The surface this nanobody covered on YbeY, an endoribonuclease from Eubacteriales, was a patchwork of helices and loops, with charged side chains mixed among aromatic and aliphatic ones. Everything I'll describe was computed: the structures were predicted, and each effect on binding was a judgement from the modelled interface, never a measurement.

Here is the target: MTVELWNQVPPNLSFHYRQLAQQVVQTACEAEQFPYAPEVSITLTDDAHIRELNRESRGIDAPTDVLSFPMVDYCRPADYTLLEENLEACINPDTEEVCLGDIVLSLERVRAQAEAYGHSVRREYAFLIAHSMLHLLGYDHMEEEERAVMEEHQRIIMHRLGIKR

And here is the starting nanobody: QVQLQESGGGLVQAGGSLRLSCAASGSDIDKLDMTWYRQAPGKQREWVATMLSDGVIYYASSVEGRFTLSRDNAKNTVYLQMNSLKPEDTAVYYCNLQERMFDYWGQGTQVTVSS

Predicted complex (target, then binder):
């Protein structure tokens, strides 16, 4: 398993944020029964940089908390049939890991949301990474039914991490 | 469950003003990101403006200086004041509320700007 973590800004985090990111990725993949070793890139940034990316990728000239860029296609959430059929196209030949995609996280939004919900920054950081992992594994929440399924799977991941509401 | 209800649309002459409202129930708006989108017939949905949970506001360049977002936390309502309206602003306007990446949508309110 590889979790590449890029600091575009000084993180100023008082917890073991690299170890926590690895734990979240591993726990998400185990909970979703992902059958390969994952490779994930996580960029820690600020509102200004994520705003630019949000404008370019989604046409929204505003910050967001997290952006996810899946590199694997799925027929259904956590259905790995297409991946198995196309594994050579998705695997890193040097590591034999499957590249799930990229996560971009604004630490300014993490801090603002932690304050708004009355939670620790550590908890909000883990929550948003877990949410992004579900997107990288084919979950979506555009429809109400999809939202309910994704919320349940996210609750399971957070419970396994021992990070409660 | 979060529910959103838009209101305040209608017919107005170019140069006129309208105020749209988005009333929320089931969640407090001061914890959420609130966004207005619009969609003209035969066109893709277009982002208009966003108010983040901490109250910071961003506008699309096409409406900046003419449109103003505000909120009233006691009424759990977000407002879009639209001034100096143009025929190009004619669309169905949708309120979107984002709670930790989960989207909720209203039914939309029609705005028609006559030339």

Numbering runs sequentially along each chain, not by an antibody scheme.

At the start, the binder's framework Trp47 and its CDR2 lay against the target's loop from Ile60 to Pro63, with CDR2 also reaching Arg51 and Arg109. CDR3 stretched from the target's Tyr117 across Phe127 and His131 to Arg147. Each mutant was made from the best design so far, the reference, and compared with it.

With S53N, the binder was predicted to hold the target more strongly. Ser53, in CDR2, had made no steady contact, whereas asparagine hydrogen-bonded to the target's Arg109. The longer amide presumably reached a partner that the short hydroxyl could not. This mutant became the reference.

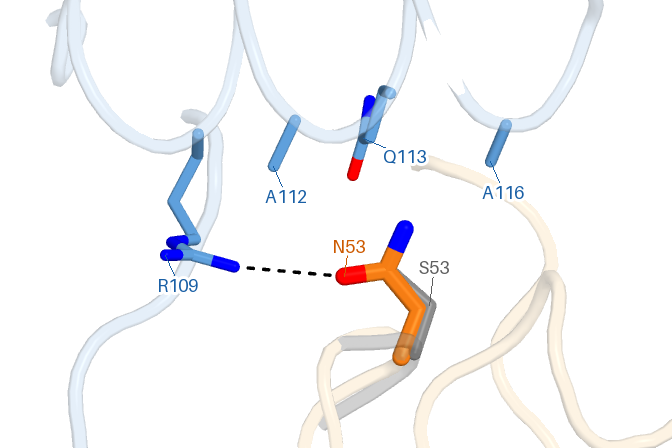
S53N beside the target's Arg109 and Ala112, with the old side chain in gray, the new in orange and target residues in blue. Dashes in these pictures mark polar contacts in a single prediction; the text goes by what most predictions agree on, which may be fewer bonds.

The complex with T50Y+Y58H+E99L was predicted to be far less tight than the reference. In CDR2, Thr50 had rested on the target's Ala62, and Tyr58 on Arg51, Ala62 and Pro63, while Glu99 in CDR3 only grazed Tyr117. The mutant could not be placed reliably on the target, so I had no new contacts to read and could not single out a substitution.

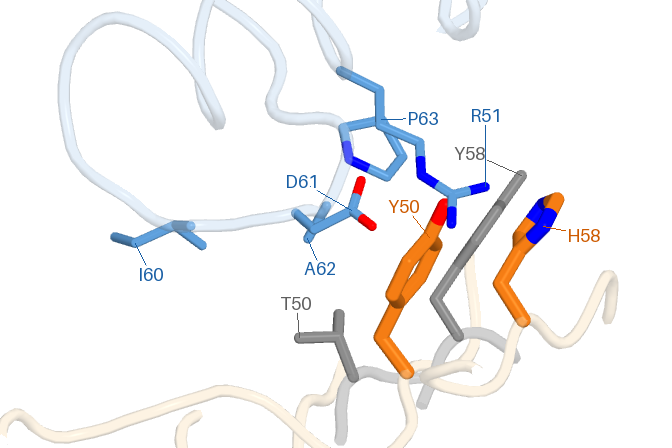
T50Y+Y58H at the target's Arg51, Ala62 and Pro63.

For L32I+T50E+R100Y, predicted affinity declined sharply. Leu32 in CDR1 had leaned on the target's Tyr117, and Thr50 on Ala62. Arg100 in CDR3 had lain against Tyr117 and Phe127 and formed a salt bridge with Glu124. Tyrosine could not supply that charge, and glutamate may have suited the nonpolar Ala62 poorly, but without a dependable model of the complex these remained guesses.

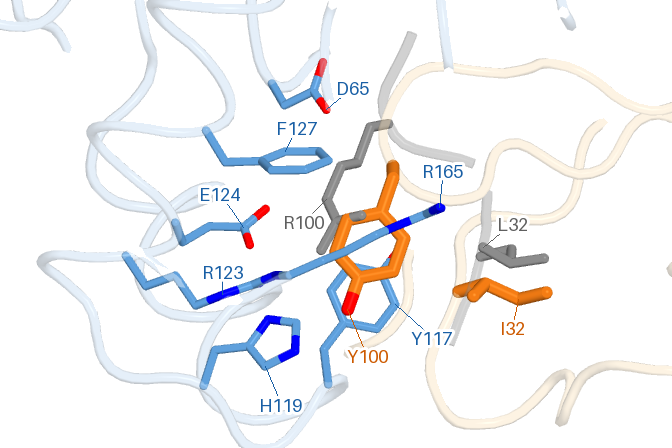
R100Y+L32I near the target's Tyr117, Glu124 and Phe127.

Let's talk about L32D+L52R+E99Q. It hurt predicted binding. Asp32 gained a hydrogen bond to the target's Tyr117, which Gln99, like the glutamate before it, merely brushed. In CDR2, Arg52 kept leucine's packing against Pro63 and Arg109, but brought a positive charge close to that arginine. The target's Arg109 lost its salt bridge with the binder's Asp54 and paired with Asp33 instead, and the binder's Thr50 came off Ala62. Repulsion was a plausible cause, though it was not tested alone.

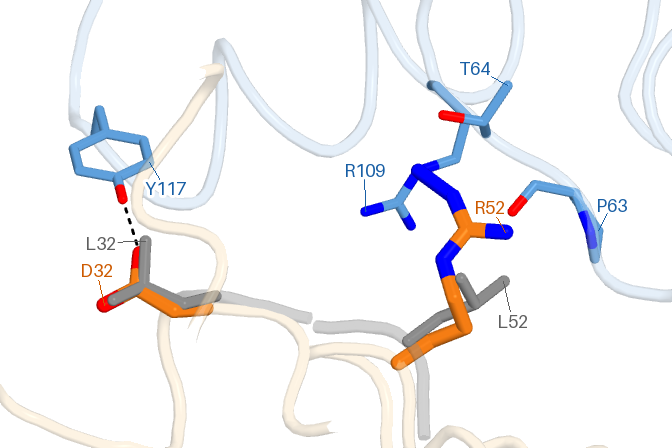
L52R+L32D with the target's Pro63, Arg109 and Tyr117.

After Y58L, modelled binding deteriorated badly. The binder's tyrosine had spanned the target's Arg51, Ala62 and Pro63, and with leucine no convincing arrangement of the complex emerged. Since this substitution came alone, I inferred that being hydrophobic was not enough here. A broad, flat ring can lie against both proline and arginine in a way that a branched chain cannot.

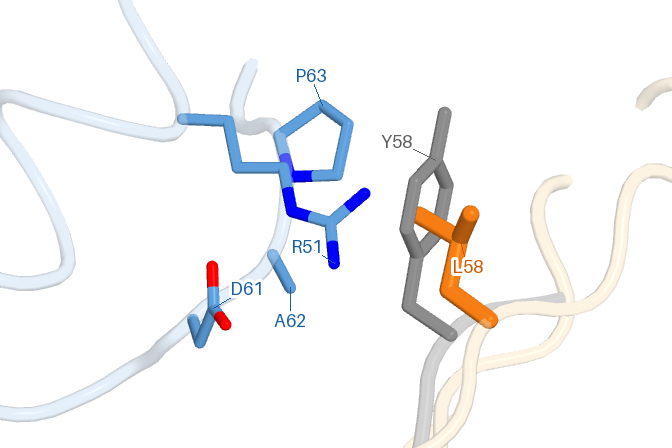
Y58L facing the target's Arg51, Ala62 and Pro63.

The computational call for L52W+D54Y+Y104A was a large loss. Leu52 had nestled against the target's Pro63 and Arg109, Asp54 had paired with the charge of Arg109, and Tyr104 in CDR3 had rested on Arg147. The mutant added bulk to CDR2, removed its charge partner for Arg109 and took a ring from CDR3. Its position on the target was too uncertain to say which mattered.

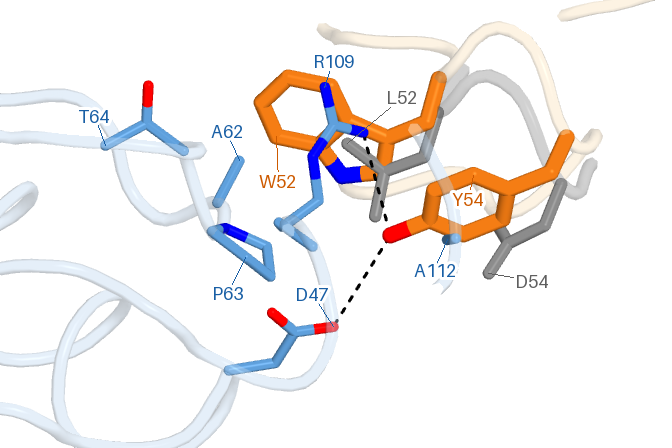
L52W+D54Y around the target's Pro63 and Arg109.

Given K31Q+F102Y+Y104D, the binder was expected to bind less strongly. In CDR1, Lys31 had pressed on the target's Ala116, which glutamine hardly reached. In CDR3, Phe102 had sat among His131, His141, Arg147, Met150 and Glu151. Tyrosine kept Arg147 and Glu151, hydrogen-bonding to the latter, but lost the histidines and methionine. Asp104 traded packing on Arg147 for a salt bridge, and the binder's Met101 picked up Glu151 and Gln154. The new contacts apparently did not repay the lost packing, although the substitutions could not be separated.

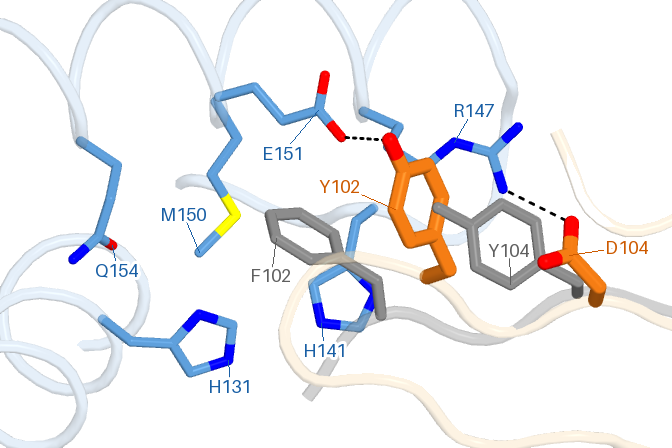
F102Y+Y104D among the target's His131, His141, Arg147, Met150 and Glu151.

The complex with Q98R came out tighter than the reference in the prediction. Gln98, in CDR3, had lacked a steady partner, and arginine formed a salt bridge with the target's Asp65. That pairing seemed to outweigh a nearby like charge, the target's Arg58, along with the loss of the binder's Gln1 hydrogen bond to Glu144 and its Thr50 contact with Ala62. Arg98 joined Asn53 in the reference.

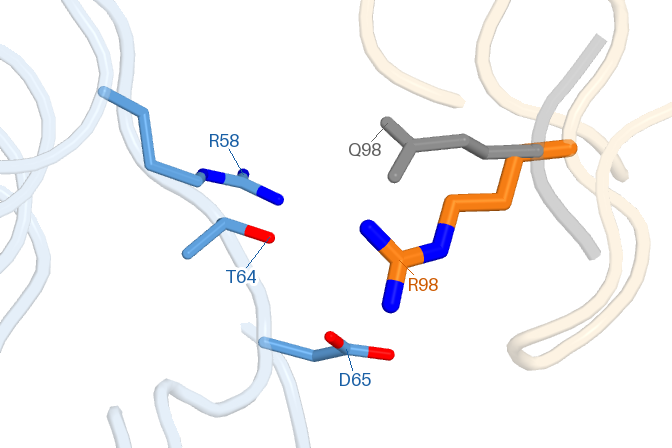
Q98R near the target's Arg58 and Asp65.

For K31T, computed affinity fell. In this reference, Lys31 only skimmed the target's Ala116 and Tyr117, and threonine did the same. Elsewhere, the binder's Thr50 regained Ala62 while its Phe102 lost Met150. The local contacts did not explain the result.

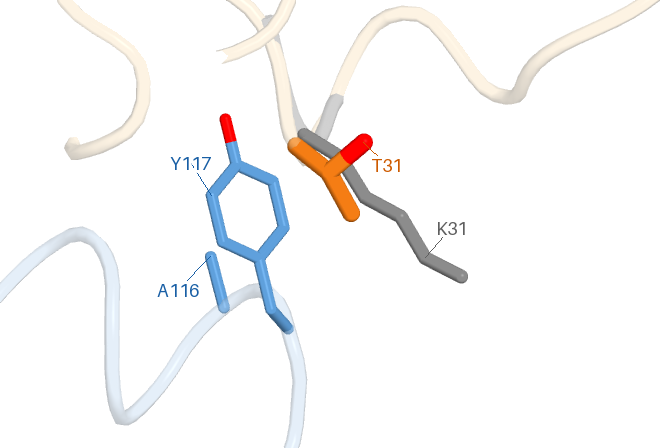
K31T beside the target's Ala116 and Tyr117.

Now take Y58N. It hurt predicted binding severely. Asparagine held on to the target's Ala62 but lost Arg51 and Pro63, and the return of the binder's Thr50 to Ala62 did not compensate. With both an aliphatic and a small polar replacement faring badly, the size and flat face of tyrosine looked like the important features.

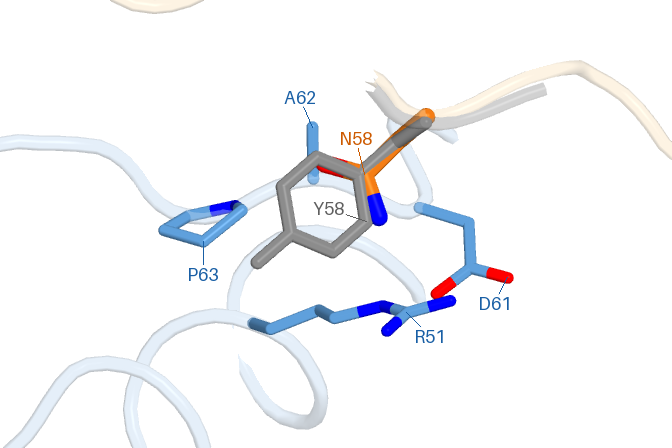
Y58N opposite the target's Arg51, Ala62 and Pro63.

After M101H, modelled binding remained comparable. Met101, in CDR3, had packed against the target's Leu128 and His131, with a backbone hydrogen bond to His141. Histidine kept the packing, added Phe127 and hydrogen-bonded to Asp65 and Glu124. However, the His141 bond disappeared, and the binder's neighbouring Arg100 lost Glu124 and Phe127. Gains and losses seemed to cancel, and the reference kept methionine.

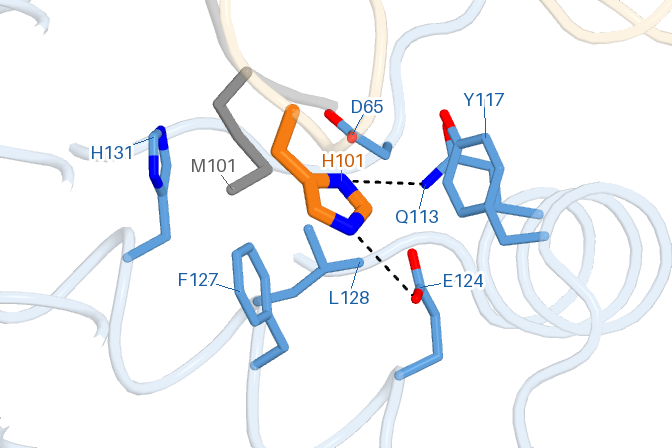
M101H among the target's Asp65, Glu124, Phe127, Leu128 and His131.

The computed verdict on R100L was a loss. Leucine still lay against the target's Tyr117 and made a backbone hydrogen bond to it. But it gave up arginine's packing on Phe127, its hydrogen bond to His119 and its salt bridge with Glu124. Arginine's reach and polar tip were apparently worth having, even close to the target's positive Arg123 and Arg165.

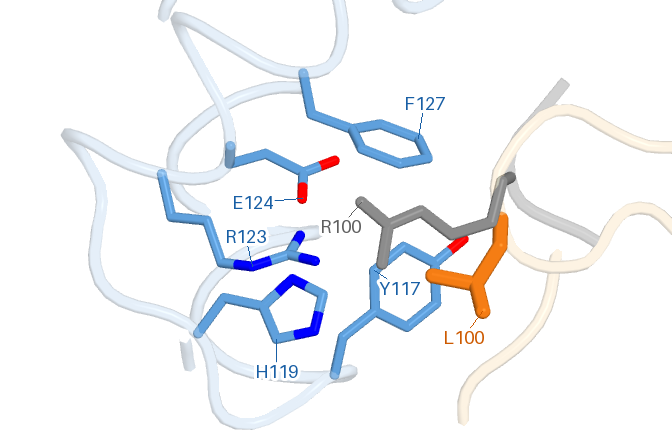
R100L near the target's Tyr117, His119, Glu124 and Phe127.

With I29V+L32N+M101L, the binder was predicted to bind far more strongly. Position 29, in CDR1, had no steady target contact before or after. Asn32 turned leucine's glancing touch on the target's Tyr117 into a hydrogen bond. Leu101 kept methionine's contacts with Leu128, His131 and His141 and added packing on Asp65 and Phe127, perhaps because its branched shape filled this largely nonpolar site better. The binder's Trp47 also gained Ala62, while its Arg100 lost the Glu124 salt bridge, which was evidently dispensable here. I could not divide the credit, and all three substitutions entered the reference.

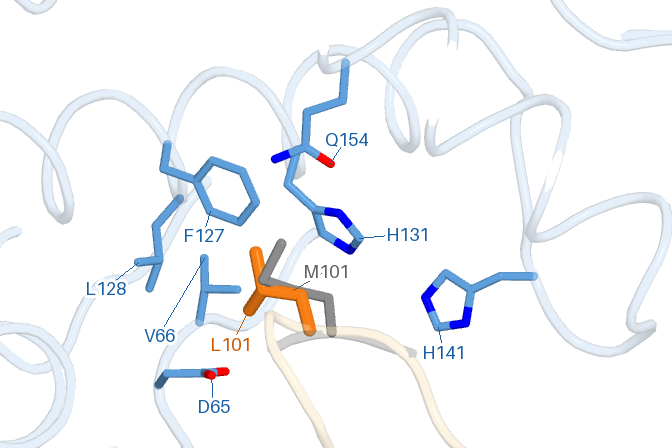
M101L against the target's Asp65, Phe127, Leu128 and His131.

The complex with N32K was modelled as less tight than the reference. Lysine lay against the target's Tyr117 but lost asparagine's hydrogen bond, which suggested that a short polar side chain suited this spot. The bond was no guarantee, though: Asp32 had made it too, in a mutant with other substitutions that fared worse.

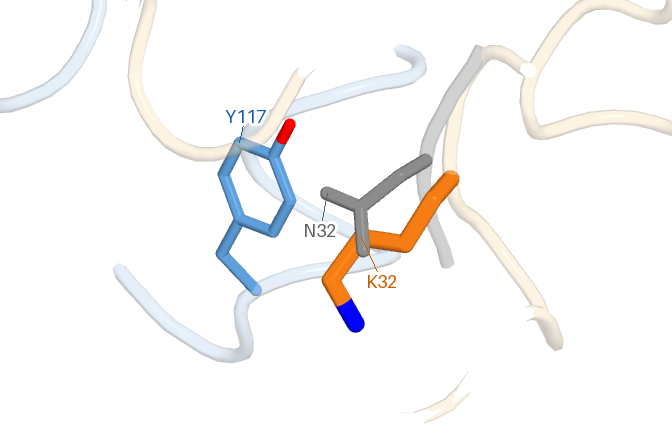
N32K next to the target's Tyr117.

For D33Y+N53S+R98K, predicted affinity declined. In CDR1, Asp33 had scarcely met the target's Gln113, whereas tyrosine packed against it and hydrogen-bonded to it. Returning to Ser53 removed asparagine's hydrogen bonds to Arg109 and the backbone of Ala112. Lys98 preserved the Asp65 salt bridge and added a hydrogen bond to Thr64. Meanwhile, the binder's Arg100 lost its backbone bond to Tyr117, and its Leu101 came off Asp65. Given the earlier S53N result, I suspected the serine, but it was not isolated here.

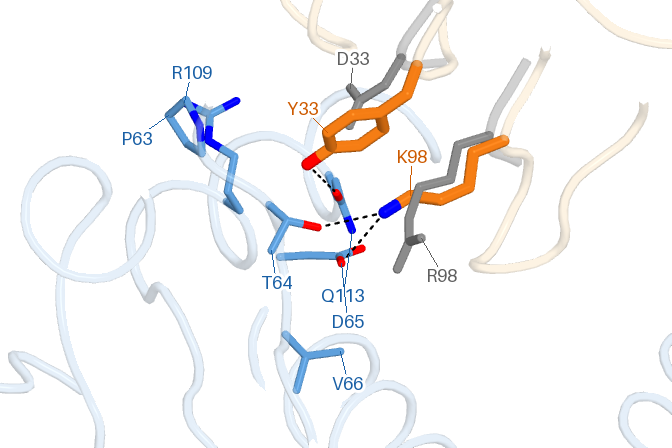
R98K+D33Y with the target's Thr64, Asp65 and Gln113.

The best design overall therefore carried I29V+L32N+S53N+Q98R+M101L. Its interface was modelled with confidence, and its predicted binding was far better than at the start.

Here is its sequence: QVQLQESGGGLVQAGGSLRLSCAASGSDVDKNDMTWYRQAPGKQREWVATMLNDGVIYYASSVEGRFTLSRDNAKNTVYLQMNSLKPEDTAVYYCNLRERLFDYWGQGTQVTVSS

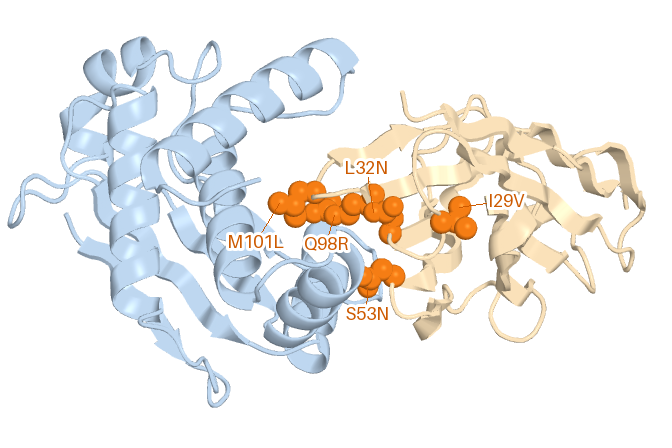
The whole final complex, with the target in pale blue, the binder in pale orange and the side chains that differ from the start as orange spheres.

So what did this target want? The predictions favored a broad aromatic ring, the binder's Tyr58, over the target's Arg51, Ala62 and Pro63, with Trp47 on the same loop. Around the target's Arg109, they favored an amide at binder position 53, in the company of nonpolar Leu52 and acidic Asp54. They also favored a short hydrogen-bonding side chain at 32, facing Tyr117.

In CDR3, the preferred pattern was a positive charge at 98 for the target's Asp65, a long arginine at 100 along Tyr117 and Phe127, and hydrophobic packing at 101 against Phe127, Leu128 and His131. The binder's Phe102 filled the site between His131 and Met150, and its Tyr104 covered Arg147. Support for Leu52, Asp54, Leu101, Phe102 and Tyr104 came only from combined substitutions, and Trp47 was never varied.

Above all, the predictions argued against taking the ring from position 58, and also against leucine at 100, lysine at 32 and threonine at 31. More tentatively, they discouraged enlarging Thr50, placing a positive charge beside the target's Arg109, and trading the packing of CDR3's aromatic rings for new polar contacts.